User: The target is the AbiEi antitoxin C-terminal domain-containing protein from Tessaracoccus: MAYATAAYGDRVPVLAGLGAARHWHAIPRAIGVTVIAVPEQHRPVSLATGGRIVFTCRESDALDALPVAAALGTMGVTRIEQTLIDLVLRPDLGGMPSEARAAAIALEPRVDPERLARLVAQLPKASAVRVRNWVAGREAQDG

The starting nanobody, numbered sequentially, is: DVQLQASGGGSVQAGGSLRLSCVASQNIPGFMYMGWYRQVPGSQRERVALINSRGKSYAGSVEGRFTISRDNAKNSIYLQMNNLKPEDSAVYYCRAIEYPGYWGQGTQVTVSS

Modelled complex:
């Protein structure tokens, strides 16, 4: 085993996608879903309050994330740049693709271009091309 | 590898104008962002202007006076600098923002009172 403290340092749940977008105020209204990255597959969880949590299987130490000072203890949230990448690459995650696209547009002016470029360079080639094209507008009305 | 060639610097009196040019060796629409930075000796480089497909942004100290623009056919970006002030004196750099990033050679702008 790693050690007891390290087991959650490496595997801390991370708000991602729409969940991170809400954290960063890129979705101005409440939505009925939160997205959390965990290192293993997990079925969605319905909350007694009427929302649900959708999990995405991601290595949490591979995500560009910050600690969150939350009442629930230790969690992460993806930084704005990682959140933008995730929304562009997985707009369907959480079942609200129109909100994901709108959130990406809202986040884009807030990214650090240098940090975004570093993260994009670490992506698989096809994913990197998709993000570059989205930011550069080659497949939008940039003609 | 990206090659960047900045030009257009020089000396001008306060209130004057200069236009900086930057030619990139690769297709400019392929970069996520391009921008202009400046550096006064002893300080860190500061971003002055940034351009992508969705718009332009400027440092507060130059907004309303400087305009970044892009010409994809000439593979170039420009910085039109109007109403120059002595505090605008610096070495100006253009940058294609990708990783690993690339800095062009700087061009000196000197604004005298």
């Amino acid at each position: 085993m790693a050690y007891a403290t390290a087991a959650y340092g490496d595997r801390v749940p991370v708000l991602a996608g729409l969940g991170a977008a809400r954290h960063w105020h890129a979705i101005p209204r409440a939505i009925g879903v939160t997205v959390i990255a965990v290192p293993e597959q997990h079925r969605p969880v319905s909350l007694a309050t009427g929302g649900r949590i959708v999990f995405t299987c991601r290595e949490s130490d591979a995500l560009d994330a910050l600690p969150v000072a939350a009442a629930l203890g230790t969690m992460g949230v993806t930084r704005i740049e990682q959140t933008l990448i995730d929304l562009v690459l997985r707009p369907d995650l959480g079942g609200m693709p129109s909100e994901a696209r709108a959130a990406a547009i809202a986040l884009e002016p807030r990214v650090d271009p240098e940090r975004l470029a570093r993260l994009v360079a670490q992506l698989p080639k096809a994913s990197a091309v998709r993000v570059r094209n989205w930011v550069a507008g080659r497949e939008a009305q940039d003609g | 590898d990206v090659q960047l060639q900045a030009s257009g610097g020089g000396s001008v009196q306060a209130g004057g104008s200069l236009r900086l040019s930057c030619v990139a060796s690769q297709n400019i629409p392929g970069f996520m962002y391009m921008g202009w930075y400046r550096q006064v000796p002893g300080s860190q480089r500061e971003r002055v202007a940034l351009i992508n497909s969705r718009g332009k942004s400027y440092a507060g100290s130059v907004e309303g006076r400087f305009t970044i623009s892009r010409d994809n056919a000439k593979n170039s970006i420009y910085l039109q600098m109007n109403n120059l002030k002595p505090e605008d004196s610096a070495v100006y750099y253009c940058r294609a923002i990708e990783y690993p990033g690339y800095w062009g050679q700087g061009t000196q702008v000197t604004v005298s009172s």

Advisor: Every structure and binding outcome here comes from computation rather than experiment.

User: What does Pro29Ala do to the binder's affinity for the target?

Advisor: It raises the predicted affinity, so this becomes the working design. In the binder's CDR1, Pro29 makes a backbone hydrogen bond to target Arg138, whereas alanine only grazes Ala136 and Arg138. Binder Met32 also loses touch with target Leu116 and Val120. These losses don't explain the gain, though removing proline's rigid ring may let the loop relax.

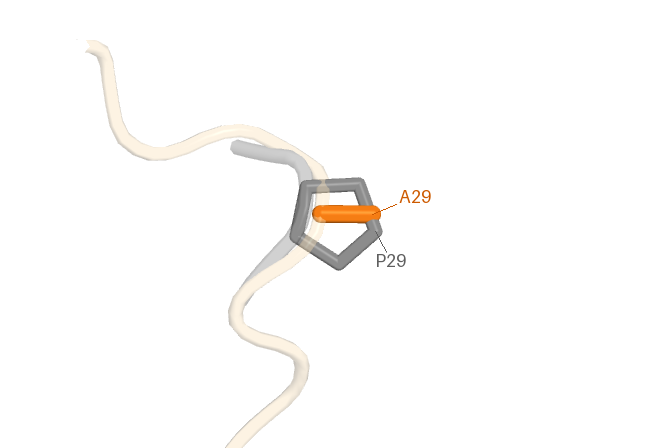
Pro29Ala, with the old side chain gray and the new one orange; target residues, blue in these close-ups, are too distant to appear. These views use one predicted model apiece and draw its polar contacts as dashes; the description keeps to bonds found in a majority of the models.

User: What does Met32Phe do to the strength of the complex?

Advisor: It weakens the modelled complex, so Met32 stays. This CDR1 methionine rests against target Ala117, Arg132 and Val135. Phenylalanine also reaches Leu116 and Val120, but binder Ser53 loses its hydrogen bond to the target's Gly137 backbone. A rigid ring may fit this helical surface less comfortably than a flexible chain.

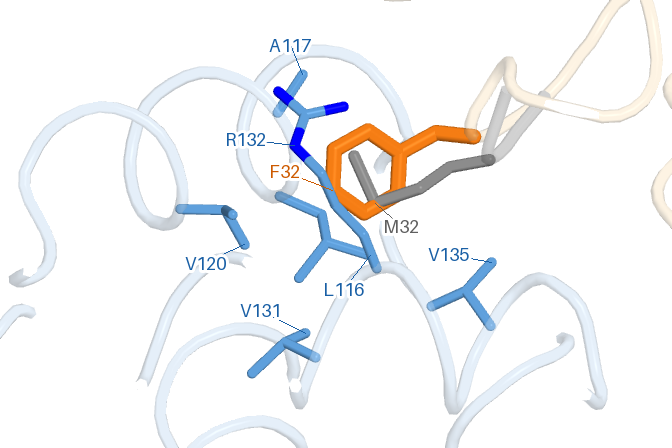
Met32Phe beside target Leu116, Ala117, Val120, Val131, Arg132 and Val135.

User: Would the binder bind better or worse after Gly30Ala/Tyr99Gln?

Advisor: Neither, it should be similar, and the pair is not kept. CDR1 position 30 still only skims target Ala136 and Arg138, now Arg132 too. In CDR3, Tyr99 lies against target Ala117, Arg118 and Ala121, and glutamine retains the alanine contacts, suggesting that a ring is dispensable there.

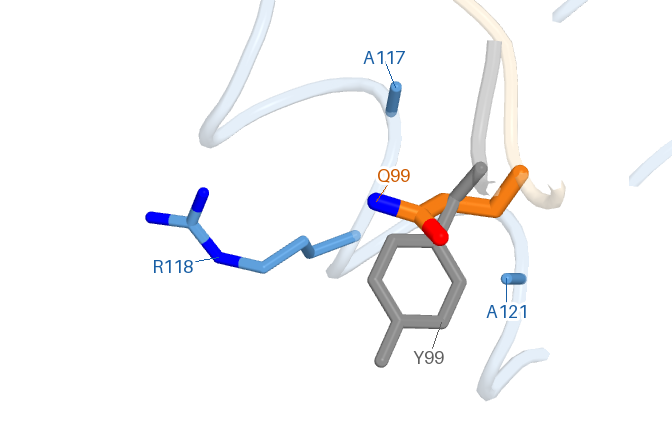
Tyr99Gln with target Ala117, Arg118 and Ala121.

User: Would Phe31Trp/Met32Leu be a step backward?

Advisor: No, the prediction is more like standing still, and the working design is unchanged. Phe31 in CDR1 brushes target Ala136, while tryptophan finds no lasting contact. Leu32 keeps methionine's partners and adds target Val120, although the bond from binder Ser53 to target Gly137 goes. An aliphatic substitute seems acceptable at 32, at least in this pairing.

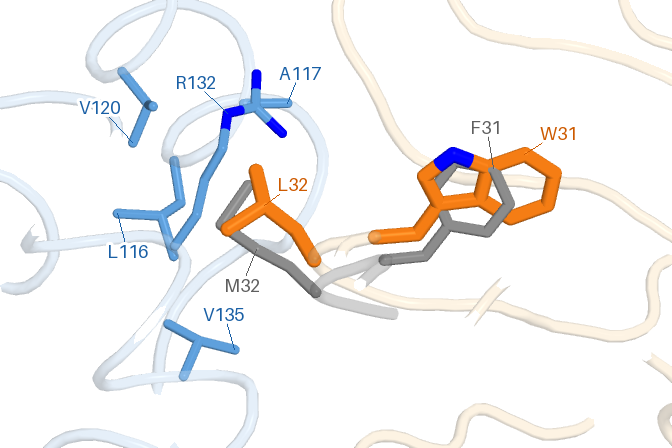
Phe31Trp/Met32Leu near target Leu116, Ala117, Val120, Arg132 and Val135.

User: How does Tyr99Leu affect affinity?

Advisor: It lowers the computed affinity and is dropped. Leucine holds none of tyrosine's contacts with target Ala117, Arg118 and Ala121, and binder framework residue Arg47 leaves target Pro113. Since glutamine stays in contact from this position, leucine's branched, nonpolar shape may be a poor match.

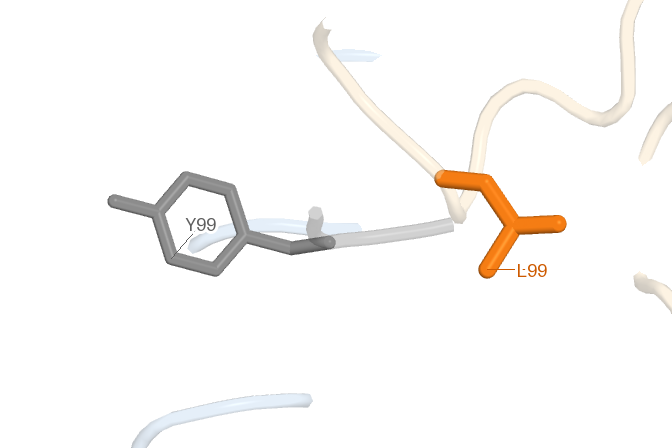
Tyr99Leu, with the old binder laid onto the new pose and no target residue near enough to draw.

User: What does Tyr33Glu do to the strength of the complex?

Advisor: It weakens it greatly in the prediction, so Tyr33 stays. This CDR1 tyrosine hydrogen-bonds to target Glu108 and nestles against Pro113, Leu116 and Val135. With glutamate, the binder cannot be placed reliably. Presumably a negative charge suits neither that hydrophobic patch nor the neighboring Glu108.

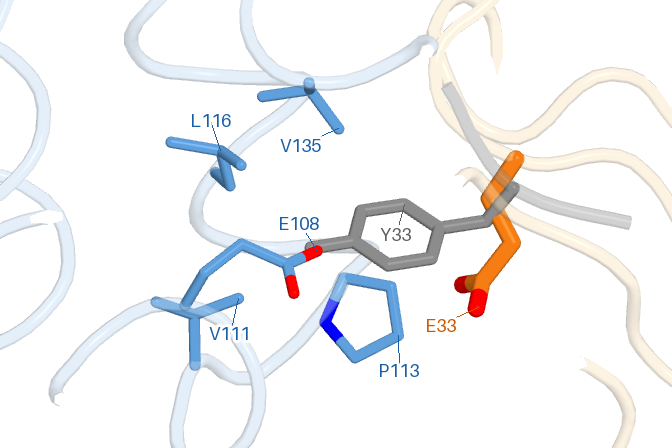
Tyr33Glu with target Glu108, Val111, Pro113, Leu116 and Val135.

User: Is binding better or worse with Tyr33Phe/Tyr99Pro?

Advisor: It is predicted to be about the same, and neither mutation is carried forward. Phe33 cannot hydrogen-bond to target Glu108, but keeps the hydrophobic contacts and adds Val111. Pro99 trades target Arg118 and Ala121 for Val120 and Arg132, retaining Ala117. Elsewhere, binder Arg47 gains a salt bridge to target Asp112, while binder Ile97 leaves Glu114. Gains and losses may cancel.

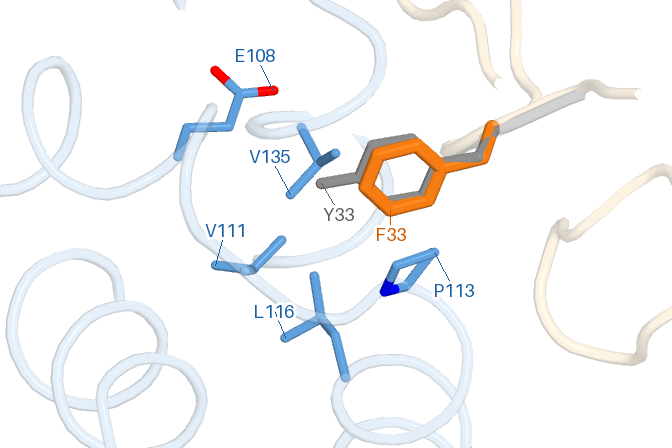
Tyr33Phe among target Glu108, Val111, Pro113, Leu116 and Val135.

User: Would Glu98Gln set the binder back?

Advisor: No, predicted binding holds level, and the working design keeps Glu98. This CDR3 glutamate forms a salt bridge with target Arg132, which neutral glutamine merely leans against. Binder Tyr99 loses target Ala117 and Arg118, while Met32 gains Leu116. The bridge may be worth little, as is common when charges are exposed to water.

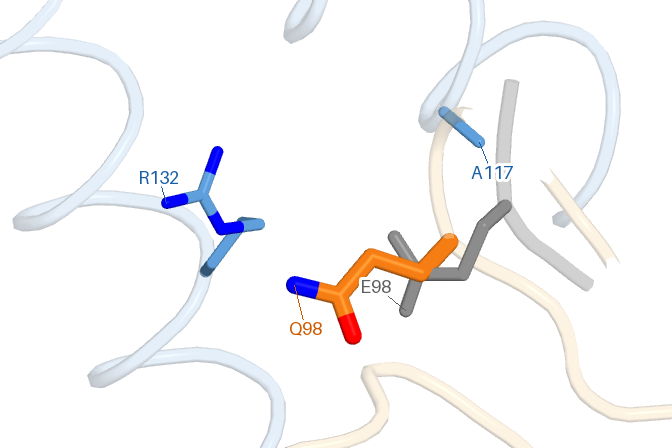
Glu98Gln with target Ala117 and Arg132.

User: What does Phe31Tyr do to affinity?

Advisor: Nothing meaningful; predicted affinity holds steady, and Phe31 stays. Either ring just grazes target Ala136, so the added hydroxyl apparently finds no useful partner. Binder Met32 picks up target Leu116, while Ser53 loses its bond to Gly137.

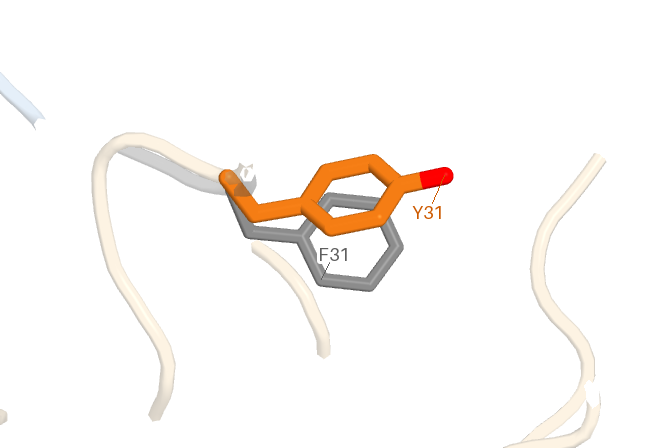
Phe31Tyr, with no target residue close enough to show.

User: How does Gly30Asn change the strength of the complex?

Advisor: Not notably in the model, so it is set aside. Glycine lightly touches target Ala136 and Arg138, and asparagine only Arg138. Its amide makes no hydrogen bond to the target, consistent with a position on the rim of the interface.

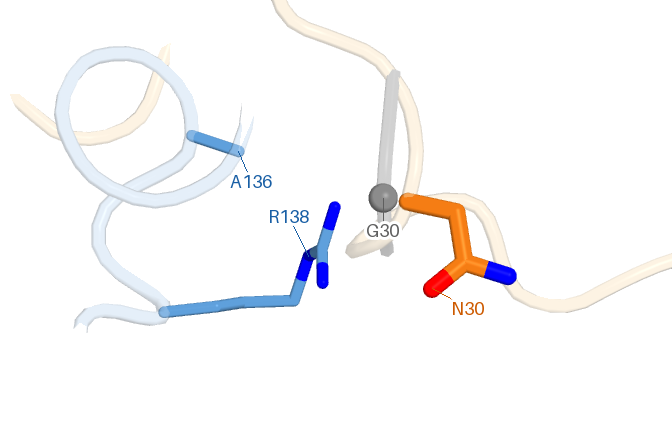
Gly30Asn near target Ala136 and Arg138.

User: Would the binder bind better or worse after Phe31Arg?

Advisor: Far worse, according to the prediction, so Phe31 remains. Arginine brushes target Ala136 just as phenylalanine does, yet binder Tyr99 loses target Ala117, Arg118 and Ala121. With tyrosine and tryptophan tolerated at 31, an aromatic ring may support the binder's own loops. Positive charge may also be unwelcome on this arginine-rich side of the target.

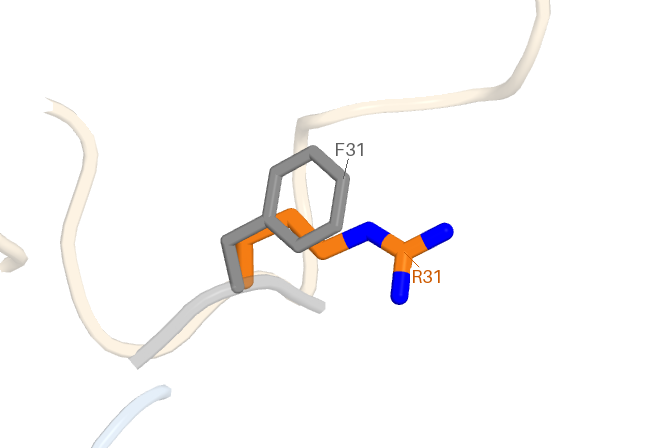
Phe31Arg, with no target residue within drawing range.

User: Would Met32Trp be a step backward?

Advisor: Yes, predicted binding worsens sharply, and the mutation is dropped. Like phenylalanine, tryptophan adds target Leu116 and Val120 to methionine's contacts. But binder Tyr33 loses Leu116 and Val135, and binder Arg47 slips off Pro113. New salt bridges, from binder Arg47 to target Asp112 and binder Arg54 to target Glu108, don't compensate. The bulky ring probably crowds its neighbor off the hydrophobic patch.

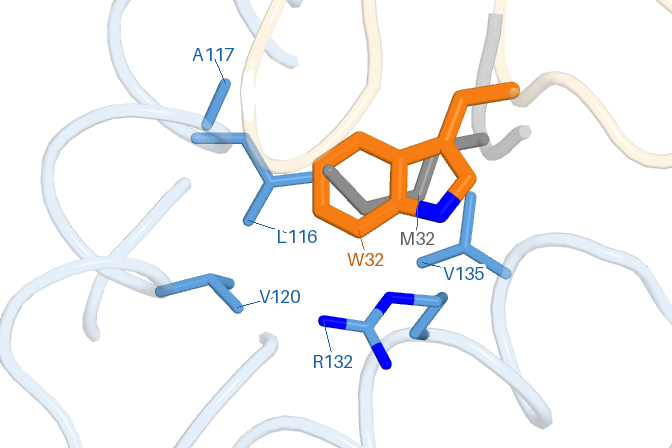
Met32Trp against target Leu116, Ala117, Val120, Arg132 and Val135.

User: What does Tyr33Ile/Ile97Gly do to affinity?

Advisor: It lowers the expected affinity steeply, so both are discarded. Tyr33 and the CDR3 residue Ile97 flank target Pro113, with Ile97 also touching Glu114. The variant has no trustworthy bound position. Shrinking both side chains likely strips away central hydrophobic contact, though the blame cannot be divided between them.

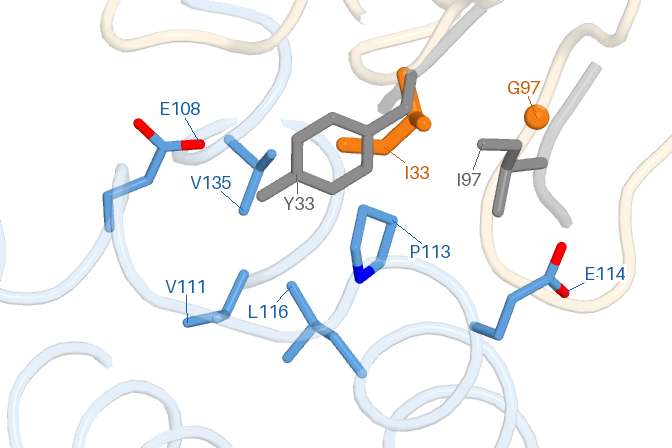
Tyr33Ile/Ile97Gly laid onto the earlier design's pose, with target Glu108, Val111, Pro113, Glu114, Leu116 and Val135.

User: What does Tyr33Phe alone do to the strength of the complex?

Advisor: Nothing notable is predicted, and the working design keeps tyrosine. The ring still covers target Pro113, Leu116 and Val135. Its hydrogen bond to target Glu108 disappears, but binder Arg54 forms a salt bridge with that glutamate, and Met32 reaches target Val120. The hydroxyl therefore looks optional.

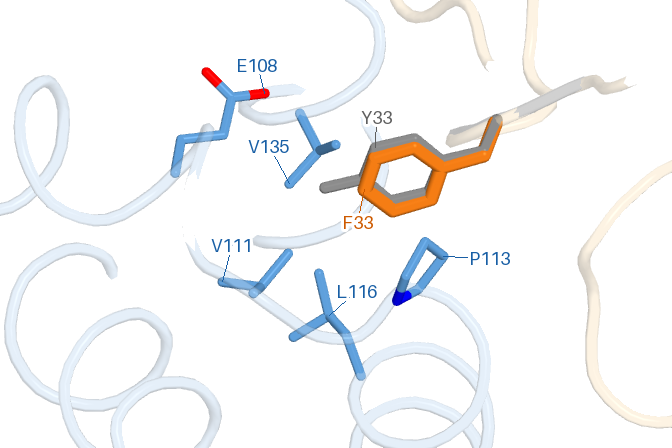
Tyr33Phe alone, with target Glu108, Val111, Pro113, Leu116 and Val135.

User: Is binding better or worse after Tyr33Leu?

Advisor: Much worse in the prediction, so it is not kept. Of tyrosine's target partners, leucine retains only Val135. Binder Ser53 loses its bonds to the Val135 and Gly137 backbone, and Ile97 leaves target Glu114, despite new links from binder Asn52 to Val135 and Arg54 to Glu108. Hydrophobicity alone seems insufficient: spanning this patch apparently takes a broad, flat ring.

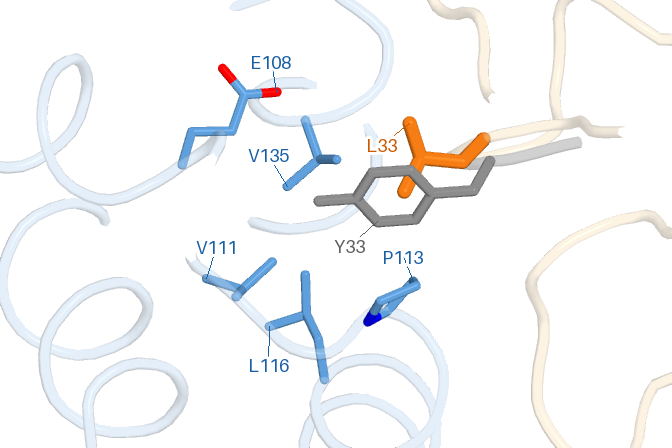
Tyr33Leu facing target Glu108, Val111, Pro113, Leu116 and Val135.

User: Would Gly30Ala by itself be a step backward?

Advisor: No, the model has it standing still, and Gly30 stays. Glycine's faint contacts with target Ala136 and Arg138 fade with alanine. As in the asparagine round, this position appears to contribute little.

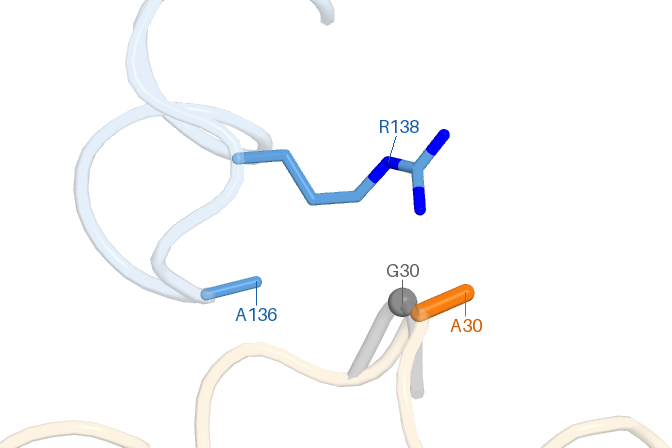
Gly30Ala near target Ala136 and Arg138.

User: What does Ser53Gly/Tyr99Glu do to affinity?

Advisor: It raises the predicted affinity, and both mutations join the working design. In CDR2, Ser53 hydrogen-bonds to the target's backbone at Val135, Ala136 and Gly137, whereas glycine bonds backbone to backbone with Val135. Glu99 lies against target Arg118 and Ala121, giving up Ala117.

Elsewhere, binder Asn52 settles against target Val135, Met32 reaches Val120, and Ala29 makes a backbone hydrogen bond to Arg138, while Tyr33 loses its bond to Glu108. Glycine may allow a closer approach, and glutamate may complement Arg118's charge, although no salt bridge appears. Neither is tested alone, so the credit belongs to the pair.

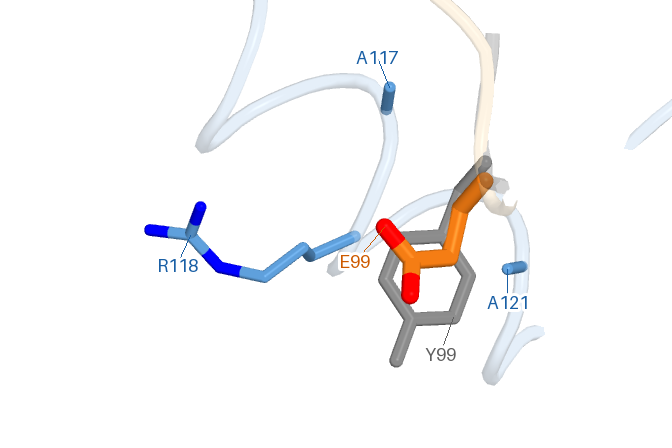
Tyr99Glu with target Ala117, Arg118 and Ala121.

User: What does Glu98Asn do to the strength of the complex?

Advisor: Nothing notable in the prediction, so Glu98 stays. The salt bridge to target Arg132 gives way to glancing contacts with Ala117 and Arg132. Binder Ala29 loses target Arg138 and Arg54 loses Glu108, while binder Tyr33, Met32 and Arg47 gain Glu108, Leu116 and Asp112, respectively. As with glutamine, the charge at 98 seems dispensable.

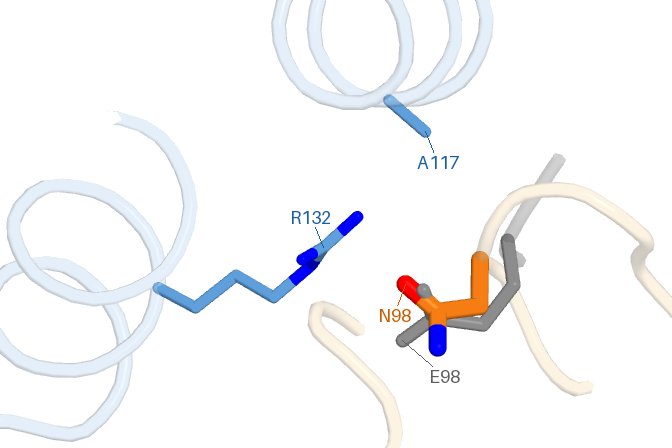
Glu98Asn beside target Ala117 and Arg132.

User: Which design comes out best overall?

Advisor: The one carrying Pro29Ala/Ser53Gly/Tyr99Glu. It is predicted to bind far better than the starting nanobody, with moderate confidence in the modelled interface.

Its sequence is: DVQLQASGGGSVQAGGSLRLSCVASQNIAGFMYMGWYRQVPGSQRERVALINGRGKSYAGSVEGRFTISRDNAKNSIYLQMNNLKPEDSAVYYCRAIEEPGYWGQGTQVTVSS

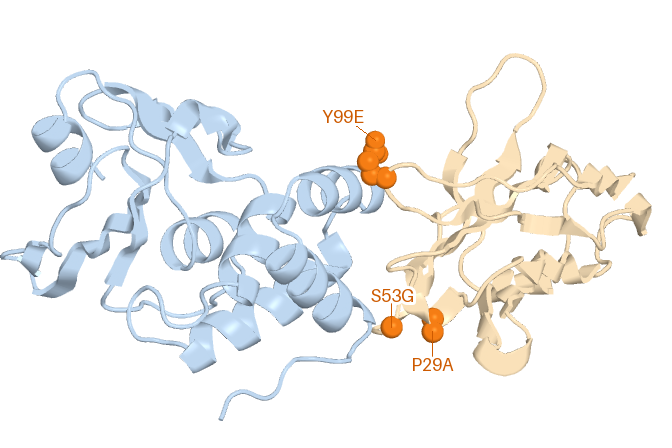
The whole final complex, with the target pale blue, the binder pale orange and side chains that differ from the start as orange spheres.

User: What does this target want from a binder?

Advisor: The predictions favor an aromatic ring at binder position 33, tyrosine or phenylalanine, over target Pro113, Leu116 and Val135. Beside it, they favor an aliphatic chain at 32, methionine or possibly leucine, against target Ala117, Val120, Arg132 and Val135. Position 31 appears to need an aromatic residue despite hardly meeting the target.

Around that core, binder Arg47, Leu50 and Ile97 surround target Pro113, while Tyr37, Arg47 and Arg95 make polar contacts with target Glu114. Binder Asn52 hydrogen-bonds to target Glu108, and Arg54 engages Trp134 and Glu139. None of these binder residues is varied alone, so their individual importance is uncertain.

At the edges, the predictions favor alanine over proline at 29, and glycine at 53 together with glutamate at 99. Positions 30 and 98 tolerate the substitutions tried. Avoid large rings at 32, leucine or glutamate at 33, shrinking 33 and 97 together, arginine at 31 and leucine at 99.